# Reading a nanobody's interface with CcmA

The target, bacterial cell shape determination protein CcmA: MFSKNQTTTPSTKGIETIIGPSVKVEGDFKGEGDLVIEGVLIGNLQTKNNLKIGKNAIIEASIKANNAFISGKVKGDILVKGKVEITGTAIILGNIKAQIISIESGALIKGTLDMPVGNITVDEPRLEPHQEAPREDKEK

The starting nanobody: QLQLVESGGGLVQAGGSMRLSCAASGTFFNMIMGWHRQAPGKQRELVAKINSLRATYDDSVKGRFTISRDNTKNTVYLQMNSLKVEDTAVYYCAAQEIDDDDFSYWGQGTQVTVSS

A model of the two together, with the target as the first chain:
């Protein structure tokens, strides 16, 4: 049976790098495209694109990525510009900062989760004309 | 951008101890923090650096110097013990984004002088 592949879009972005399960890297790893880590990485890990940490991966690093999908073990702080998805097999010891954090049932996380969502105001109506905090005089 | 201000330098006798502090003007979450030094007539050299979990030291200071960070105070420290005359230098606090190749933020430096 022949299947017709659709045309691939020739682009320099999205270069995929795979670190296999038997590979151990120590040092600074900096990628331009999507990274898939199935092995052991120690040090600093960053990509300008998407990061996938496989179920059997062991990462001891400071991590920076645009988006991340984490199924393995991570020790260190994680900075994600967009979305981090944490599956139920993940074990994370460290602090996570991302715009969107998704956590599947079963994940183990010890650390802080911070979603810096900009200026979110929670105003509660007051029933009395005088009852309110000092006016919101300080505006930027 | 991020501003770094060192303090704690001065004159100390050989064998003594000194603690340098580096106050940051903002958070250094997920940054690499470091201490460099420059002795007269020499190039600036890395003494110690620390990411979110690990510290690394130059061999000449290993066992004598300790870098630490306090993220709640946005402060980095260098504890220097068993000081030697050859530790005399201007010490610089520095910071690096982990996606940069080099340290990008530098303090103005603090003089450490070890007399025999």
């Amino acid at each position: 049976m022949f299947s017709k592949n659709q045309t691939t879009t020739p682009s320099t972005k999205g270069i995929e790098t795979i670190i296999g399960p038997s590979v151990k890297v120590e040092g600074d790893f900096k990628g331009e495209g999507d990274l898939v880590i199935e092995g052991v990485l120690i040090g600093n890990l960053q990509t300008k694109n998407n990061l996938k940490i496989g179920k059997n991966a062991i990462i001891e690093a400071s991590i920076k990525a645009n988006n991340a999908f984490i199924s393995g073990k991570v020790k260190g702080d994680i900075l994600v510009k967009g979305k981090v998805e944490i599956t139920g097999t993940a074990i994370i010891l460290g602090n996570i900062k991302a715009q969107i954090i998704s956590i599947e049932s079963g994940a183990l996380i010890k650390g802080t989760l911070d979603m810096p969502v900009g200026n979110i105001t929670v105003d509660e109506p007051r029933l009395e004309p005088h009852q309110e905090a000092p006016r919101e005089d300080k505006e930027k | 951008q991020l501003q770094l201000v060192e303090s704690g330098g001065g004159l100390v006798q050989a064998g003594g101890s000194m603690r340098l502090s580096c106050a940051a003007s903002g958070t250094f979450f997920n940054m690499i923090m470091g201490w460099h030094r420059q002795a007269p007539g020499k190039q600036r050299e890395l003494v110690a650096k620390i990411n979110s979990l690990r510290a690394t030291y130059d061999d000449s200071v290993k066992g004598r110097f300790t870098i630490s960070r306090d993220n709640t105070k946005n402060t980095v420290y260098l504890q220097m013990n068993s000081l030697k005359v050859e530790d005399t230098a201007v010490y610089y606090c520095a910071a690096q984004e982990i996606d940069d190749d080099d340290f990008s933020y530098w303090g103005q430096g603090t003089q450490v002088t070890v007399s025999s």

The site lies mostly on CcmA's strands, where polar N44, Q46 and S62 sit among acids (D28, E60), lysines (K30, K64) and hydrophobic residues (I63, L79). Loop residues G43, G76 and D77 also take part. Numbering is sequential along each chain and follows no antibody scheme. Every structure and outcome here is computed, with nothing measured.

## CDR1 and CDR2, with the acids of CDR3

Binder N30, in CDR1, hydrogen-bonds to the backbone of target I63 and rests against L79. What does N30Y do?

Result: The predicted effect is strongly negative, and the variant has no reliable placement on CcmA. Tyrosine is probably too large for a spot where a short amide reaches the backbone.

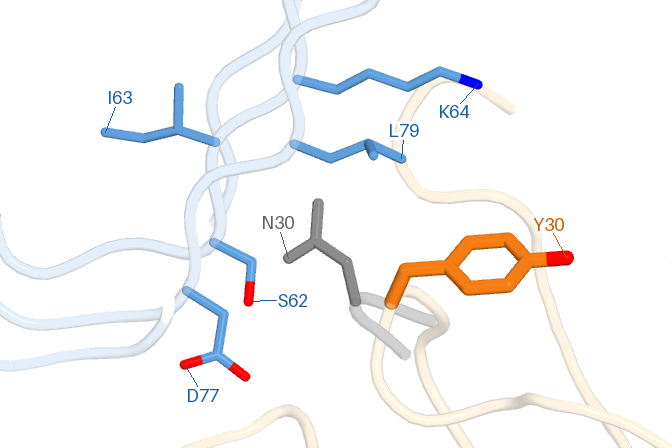
N30Y on the earlier pose near target I63 and L79, with the old side chain gray, the new one orange and target residues blue. Throughout, dashed lines are the polar contacts of just the one model drawn; the text follows the consensus of the predictions, so the two can differ.

In CDR2, N51 hydrogen-bonds to target N44 and the G43 backbone, while binder L53 lies against target E60, A61 and K75. How do N51L and L53E fare together?

Result: The pair has a large negative predicted effect, leaving the pose uncertain. Leucine cannot make the amide's hydrogen bonds, and glutamate may repel target E60. Either could be responsible.

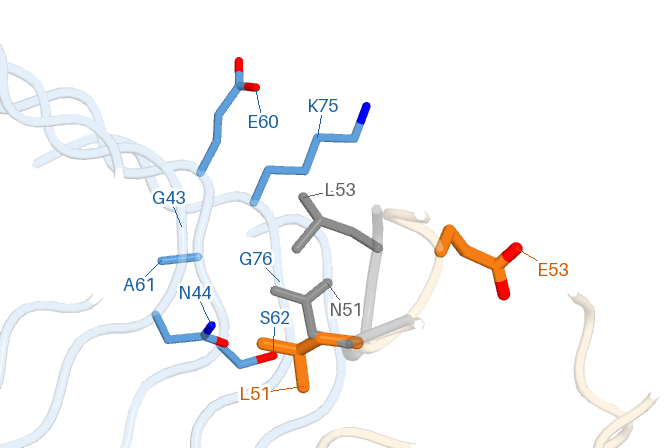
N51L and L53E on the earlier pose, near target G43, N44, E60 and K75.

D99, in CDR3, touches target Q46 and forms a salt bridge with K64. What if D99N is combined with N51T, at the position that bonds to target G43 and N44?

Result: No dependable complex emerges, and the predicted effect is strongly negative. A lost charge and a shorter polar side chain are both plausible causes that this variant cannot separate.

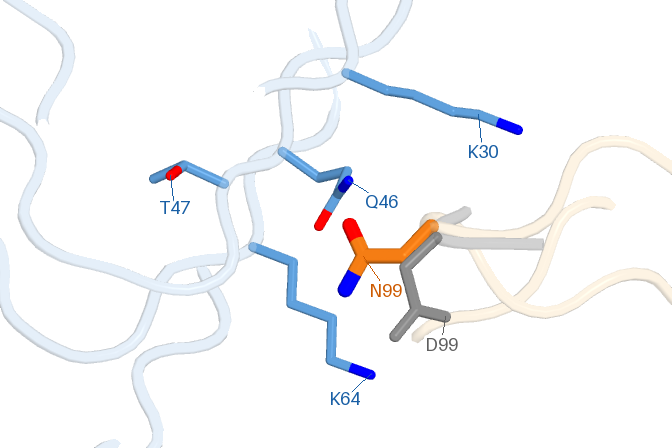
D99N on the earlier pose, near target Q46 and K64.

E97, also in CDR3, only grazes target K64. Does shortening it by one carbon, E97D, matter?

Result: The predicted effect is positive, and E97D is carried forward. D97 forms a salt bridge with target K64, suggesting that the shorter side chain places the same charge better.

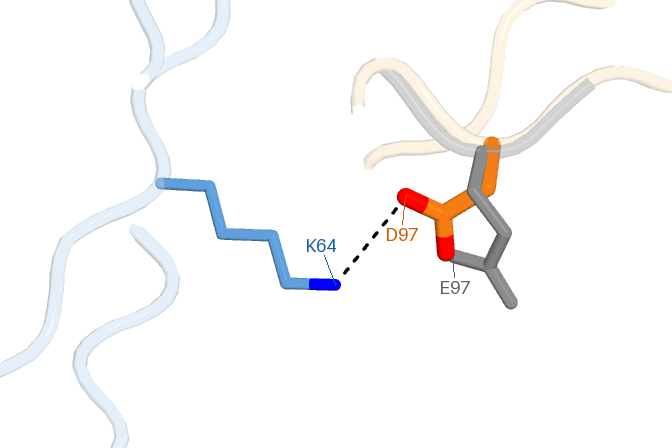
E97D beside target K64.

F29, in CDR1, lies across target D77, I78, L79, N95 and K97. S52, in CDR2, hydrogen-bonds to target S62 and the D77 backbone. What follows from F29R with S52G?

Result: The predicted effect is heavily negative, with no trustworthy pose. Losing the ring's packing, the serine's hydroxyl or both could explain it.

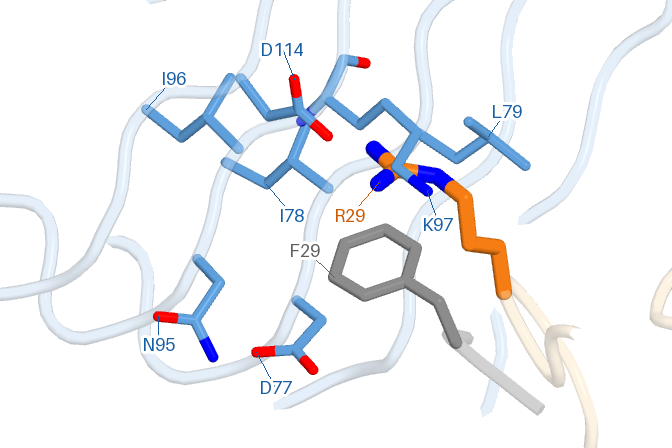
F29R on the earlier pose, near target D77, L79, N95 and K97.

Binder L53 contacts target E60, A61 and K75. How does the smaller side chain of L53V do?

Result: With a positive predicted effect, L53V joins the best design so far. V53 keeps all three contacts, and binder S52 now touches target G76. A compact neighbor may let the loop settle closer.

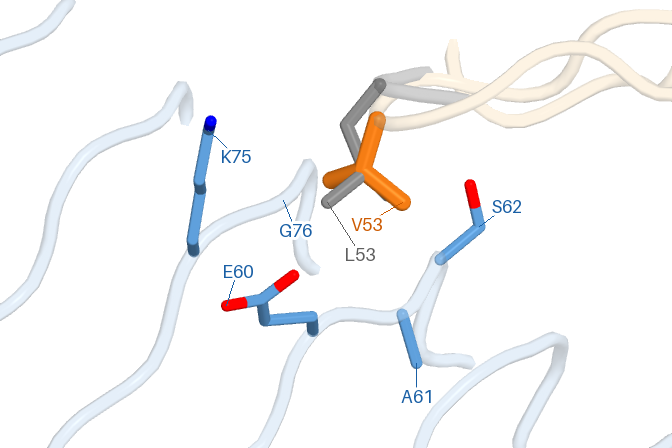
L53V among target E60, A61, K75 and G76.

Binder S52 sits against target G76 and D77, with hydrogen bonds to S62 and the D77 backbone. What happens with S52F?

Result: The predicted effect is strongly negative, and the nanobody cannot be placed with confidence. Phenylalanine lacks the hydroxyl and probably crowds the target's loop.

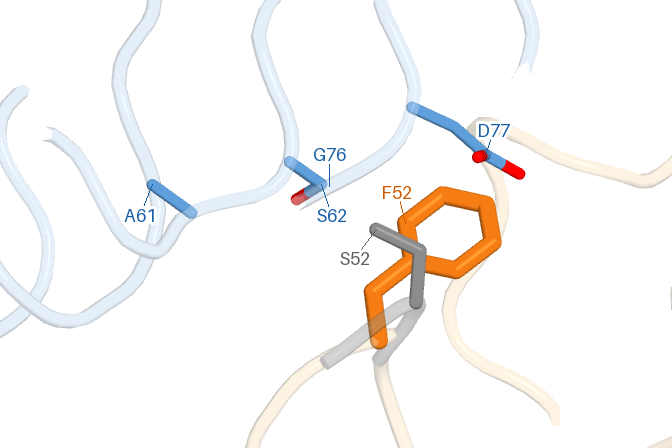
S52F near target S62, G76 and D77.

## CDR3 and CDR1 along the strands

I98, in CDR3, nestles among target N44, Q46, S62 and K64. These are polar residues, so what should we expect from I98N?

Result: A large negative predicted effect, with no settled pose. Polar residues also offer carbon surfaces, and a hydrophobic side chain probably covers these better than an amide does.

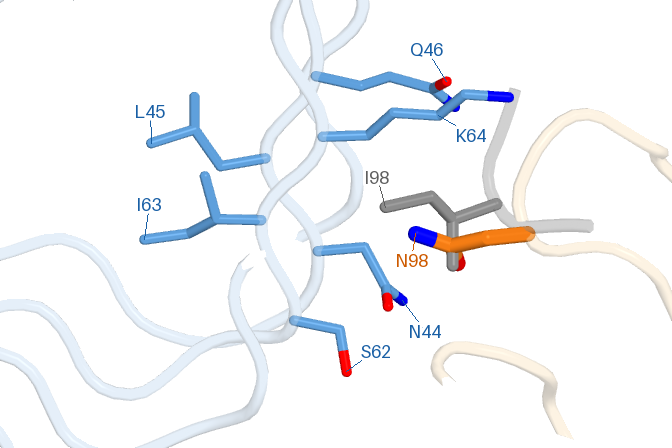
I98N among target N44, Q46, S62 and K64.

Neither F28 in CDR1 nor Q96 in CDR3 touches the target consistently. What do F28I and Q96R do together?

Result: Their predicted effect is positive, and both replacements are kept. Binder R96 forms a salt bridge with target D28, despite the like charge of target K30 nearby. Binder I28 makes no lasting contact, and S52 loses touch with target G76. The new bridge is a plausible reason, though F28I may contribute.

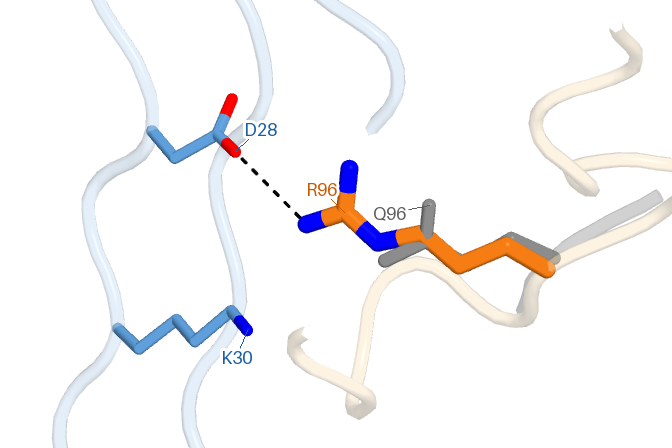
Q96R beside target D28 and K30.

Binder N30 bonds to the target's I63 backbone, while I98 now contacts target N44, Q46, S62, I63 and K64. How does N30H with I98M compare?

Result: This variant's predicted effect is negative. H30 still touches target L79 but loses the backbone bond, M98 loses target Q46, and binder D99 no longer packs against target Q46 or K64. The cost could come from either replacement.

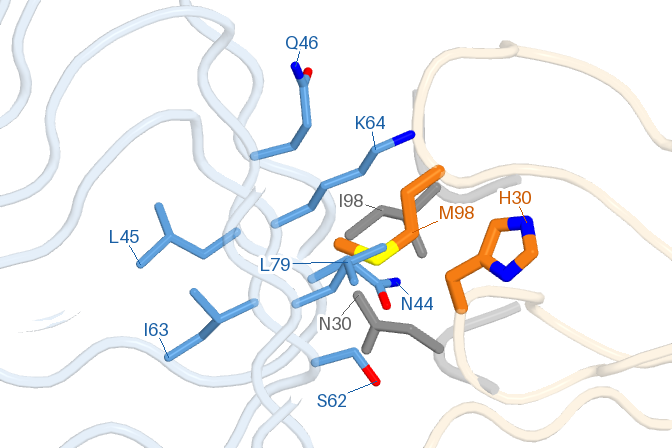
N30H and I98M near target Q46, I63, K64 and L79.

In CDR1, M31 has no regular target contact, and I32 leans on target N44. What comes of M31A with I32D?

Result: The predicted effect is negative. A31 gains no steady contact, while D32 hydrogen-bonds to target N44 but sits near target D28. Repulsion between the acids may outweigh that bond, or removing methionine may alter the loop.

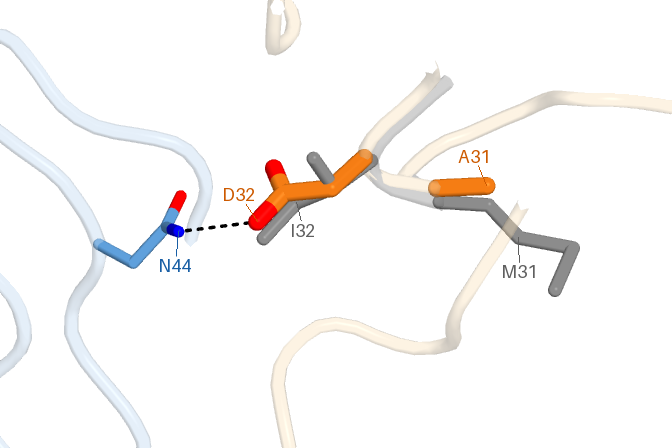
M31A and I32D with target N44.

Binder D99 has a salt bridge with target K64, packs against Q46 and K64, and bonds through its backbone to K30. What does D99W bring?

Result: A strongly negative predicted effect. W99 lies against target Q46, T47 and K48, and the loop gains backbone bonds to Q46. However, this position's salt bridge disappears, as does binder D100's backbone bond to target K30. The new contacts apparently cannot make up for the losses.

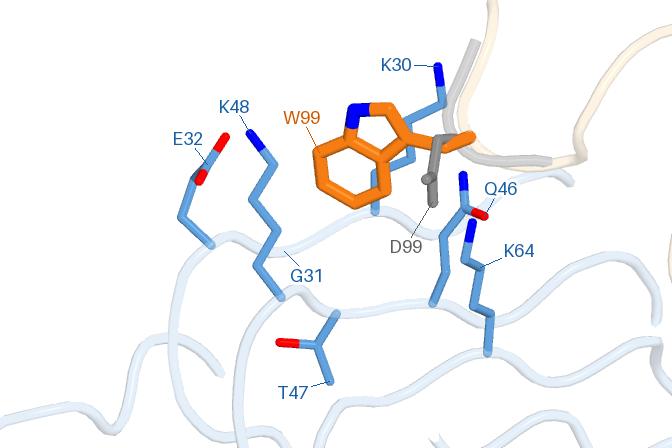
D99W near target K30, Q46, T47, K48 and K64.

Binder I98 still contacts target N44, Q46, S62, I63 and K64. What if its branch point moves, as in I98L?

Result: I98L enters the best design so far with a positive predicted effect. L98 keeps those contacts except N44, and binder D99 stops packing against target Q46. The contacts alone do not explain the gain.

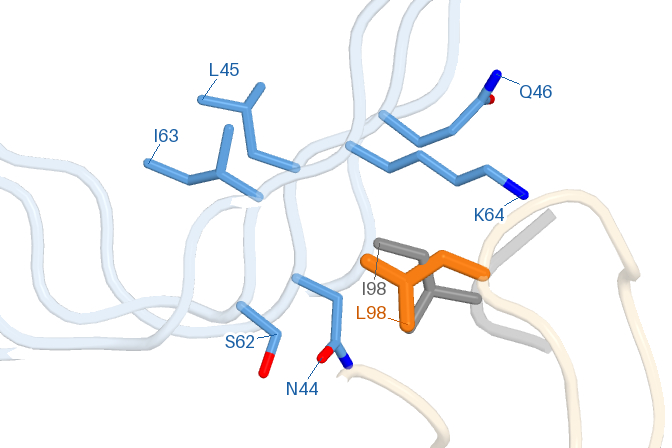
I98L among target N44, Q46, S62, I63 and K64.

## Polar and charged contacts in CDR2 and CDR3

Binder N51 hydrogen-bonds to target N44 and the G43 backbone, and touches S62. What does the similarly shaped replacement N51D do?

Result: Its predicted effect is negative. D51 merely brushes target N44 and S62, and other losses include binder R54's salt bridge with target E26. Aspartate's charged side chain cannot donate a hydrogen bond, which this position probably needs to do.

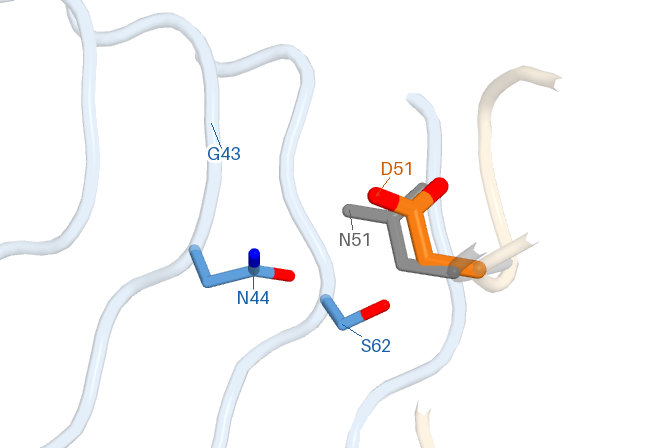
N51D near target G43, N44 and S62.

Binder R96 pairs with target D28 but lies near the positive target K30. Which way does R96N tip the balance?

Result: Toward a negative predicted effect. N96 has no persistent contact, and binder D97 loses its salt bridge with target K64, although CDR3 gains backbone bonds. Since binder I28 is unchanged, arginine itself appears useful, probably through its pairing with target D28.

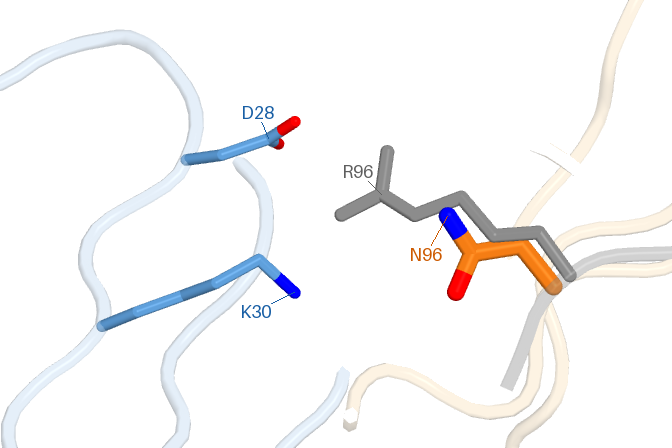
R96N beside target D28 and K30.

With L98 next door, binder D99 hydrogen-bonds to target Q46 and keeps its salt bridge with K64. How does D99W fare in this setting?

Result: Here too the predicted effect is negative. W99 reaches target G31, E32, Q46 and K48 but gives up the salt bridge, and binder L98 stops packing against target Q46 and K64. Both tryptophan variants suggest that a small acid suits this spot better.

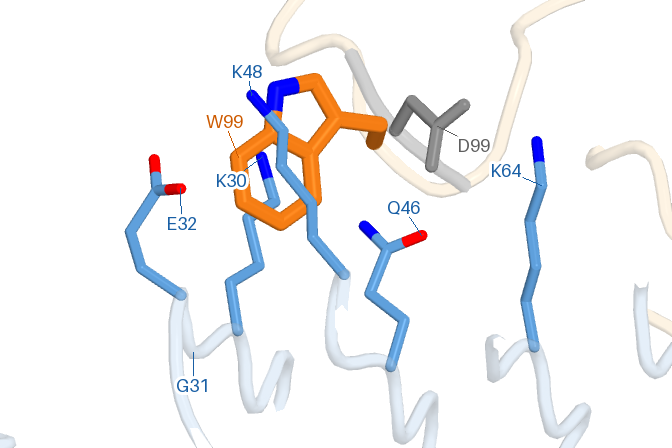
D99W near target G31, E32, Q46, K48 and K64.

## CDR1 around target L79

Binder F29 covers target D77, L79, N95 and K97. What does F29R do alone?

Result: The predicted effect is strongly negative, and no convincing pose remains. Arginine could in principle pair with target D77, but it probably packs less well than the ring and may be repelled by target K97.

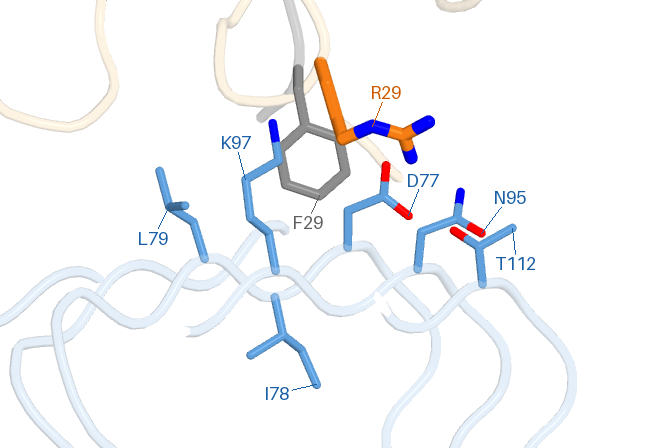
F29R on the earlier pose, among target D77, L79, N95 and K97.

Binder N30 still bonds to the backbone of target I63 and touches L79. With target K64 nearby, what does N30D do?

Result: On balance, the predicted effect is negative. D30 keeps target L79 and gains a salt bridge with K64, but the backbone bond goes, and binder L98 loses target Q46 and I63. As with tyrosine and histidine, the likely problem is the absence of a precisely placed amide.

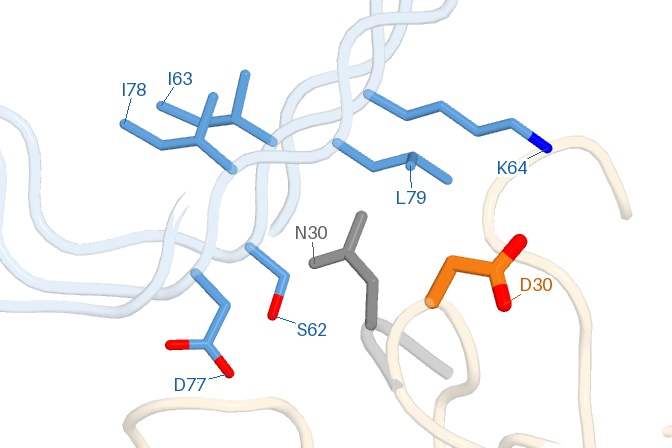
N30D near target I63, K64 and L79.

## The whole interface

The best design overall carries F28I, L53V, Q96R, E97D and I98L. Their combined predicted effect relative to the start is strongly positive, and the interface is modelled with confidence.

Its sequence: QLQLVESGGGLVQAGGSMRLSCAASGTIFNMIMGWHRQAPGKQRELVAKINSVRATYDDSVKGRFTISRDNTKNTVYLQMNSLKVEDTAVYYCAARDLDDDDFSYWGQGTQVTVSS

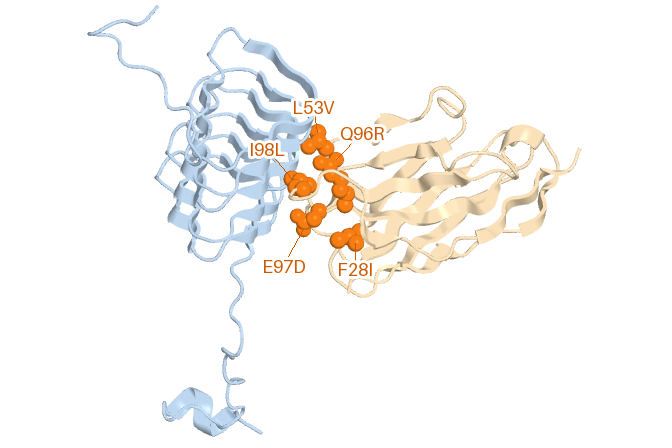
The final complex, with CcmA pale blue, the nanobody pale orange and side chains that differ from the start as orange spheres.

What does CcmA want from a binder? In CDR1, the predictions favor aromatic F29 over target L79, the N30 amide at the target's I63 backbone, and, less certainly, hydrophobic I32 against target N44. In CDR2, they favor the N51 amide at target G43 and N44, small polar S52 at target S62 and D77, and compact hydrophobic V53. Binder R54, never varied, pairs with target E26 and E60.

In CDR3, the predictions favor leucine at 98 flanked by complementary charges: R96 facing target D28, and the short acids D97 and D99 facing target K64. Binder D100 and D101, also never varied, hold target K30.

The predictions disfavor large rings at binder positions 30, 52 and 99, arginine at 29, asparagine at 96 or 98, and acids in place of the amides at 30 and 51. Across these variants, they favor a new salt bridge when the existing hydrogen bonds to the target's backbone stay intact.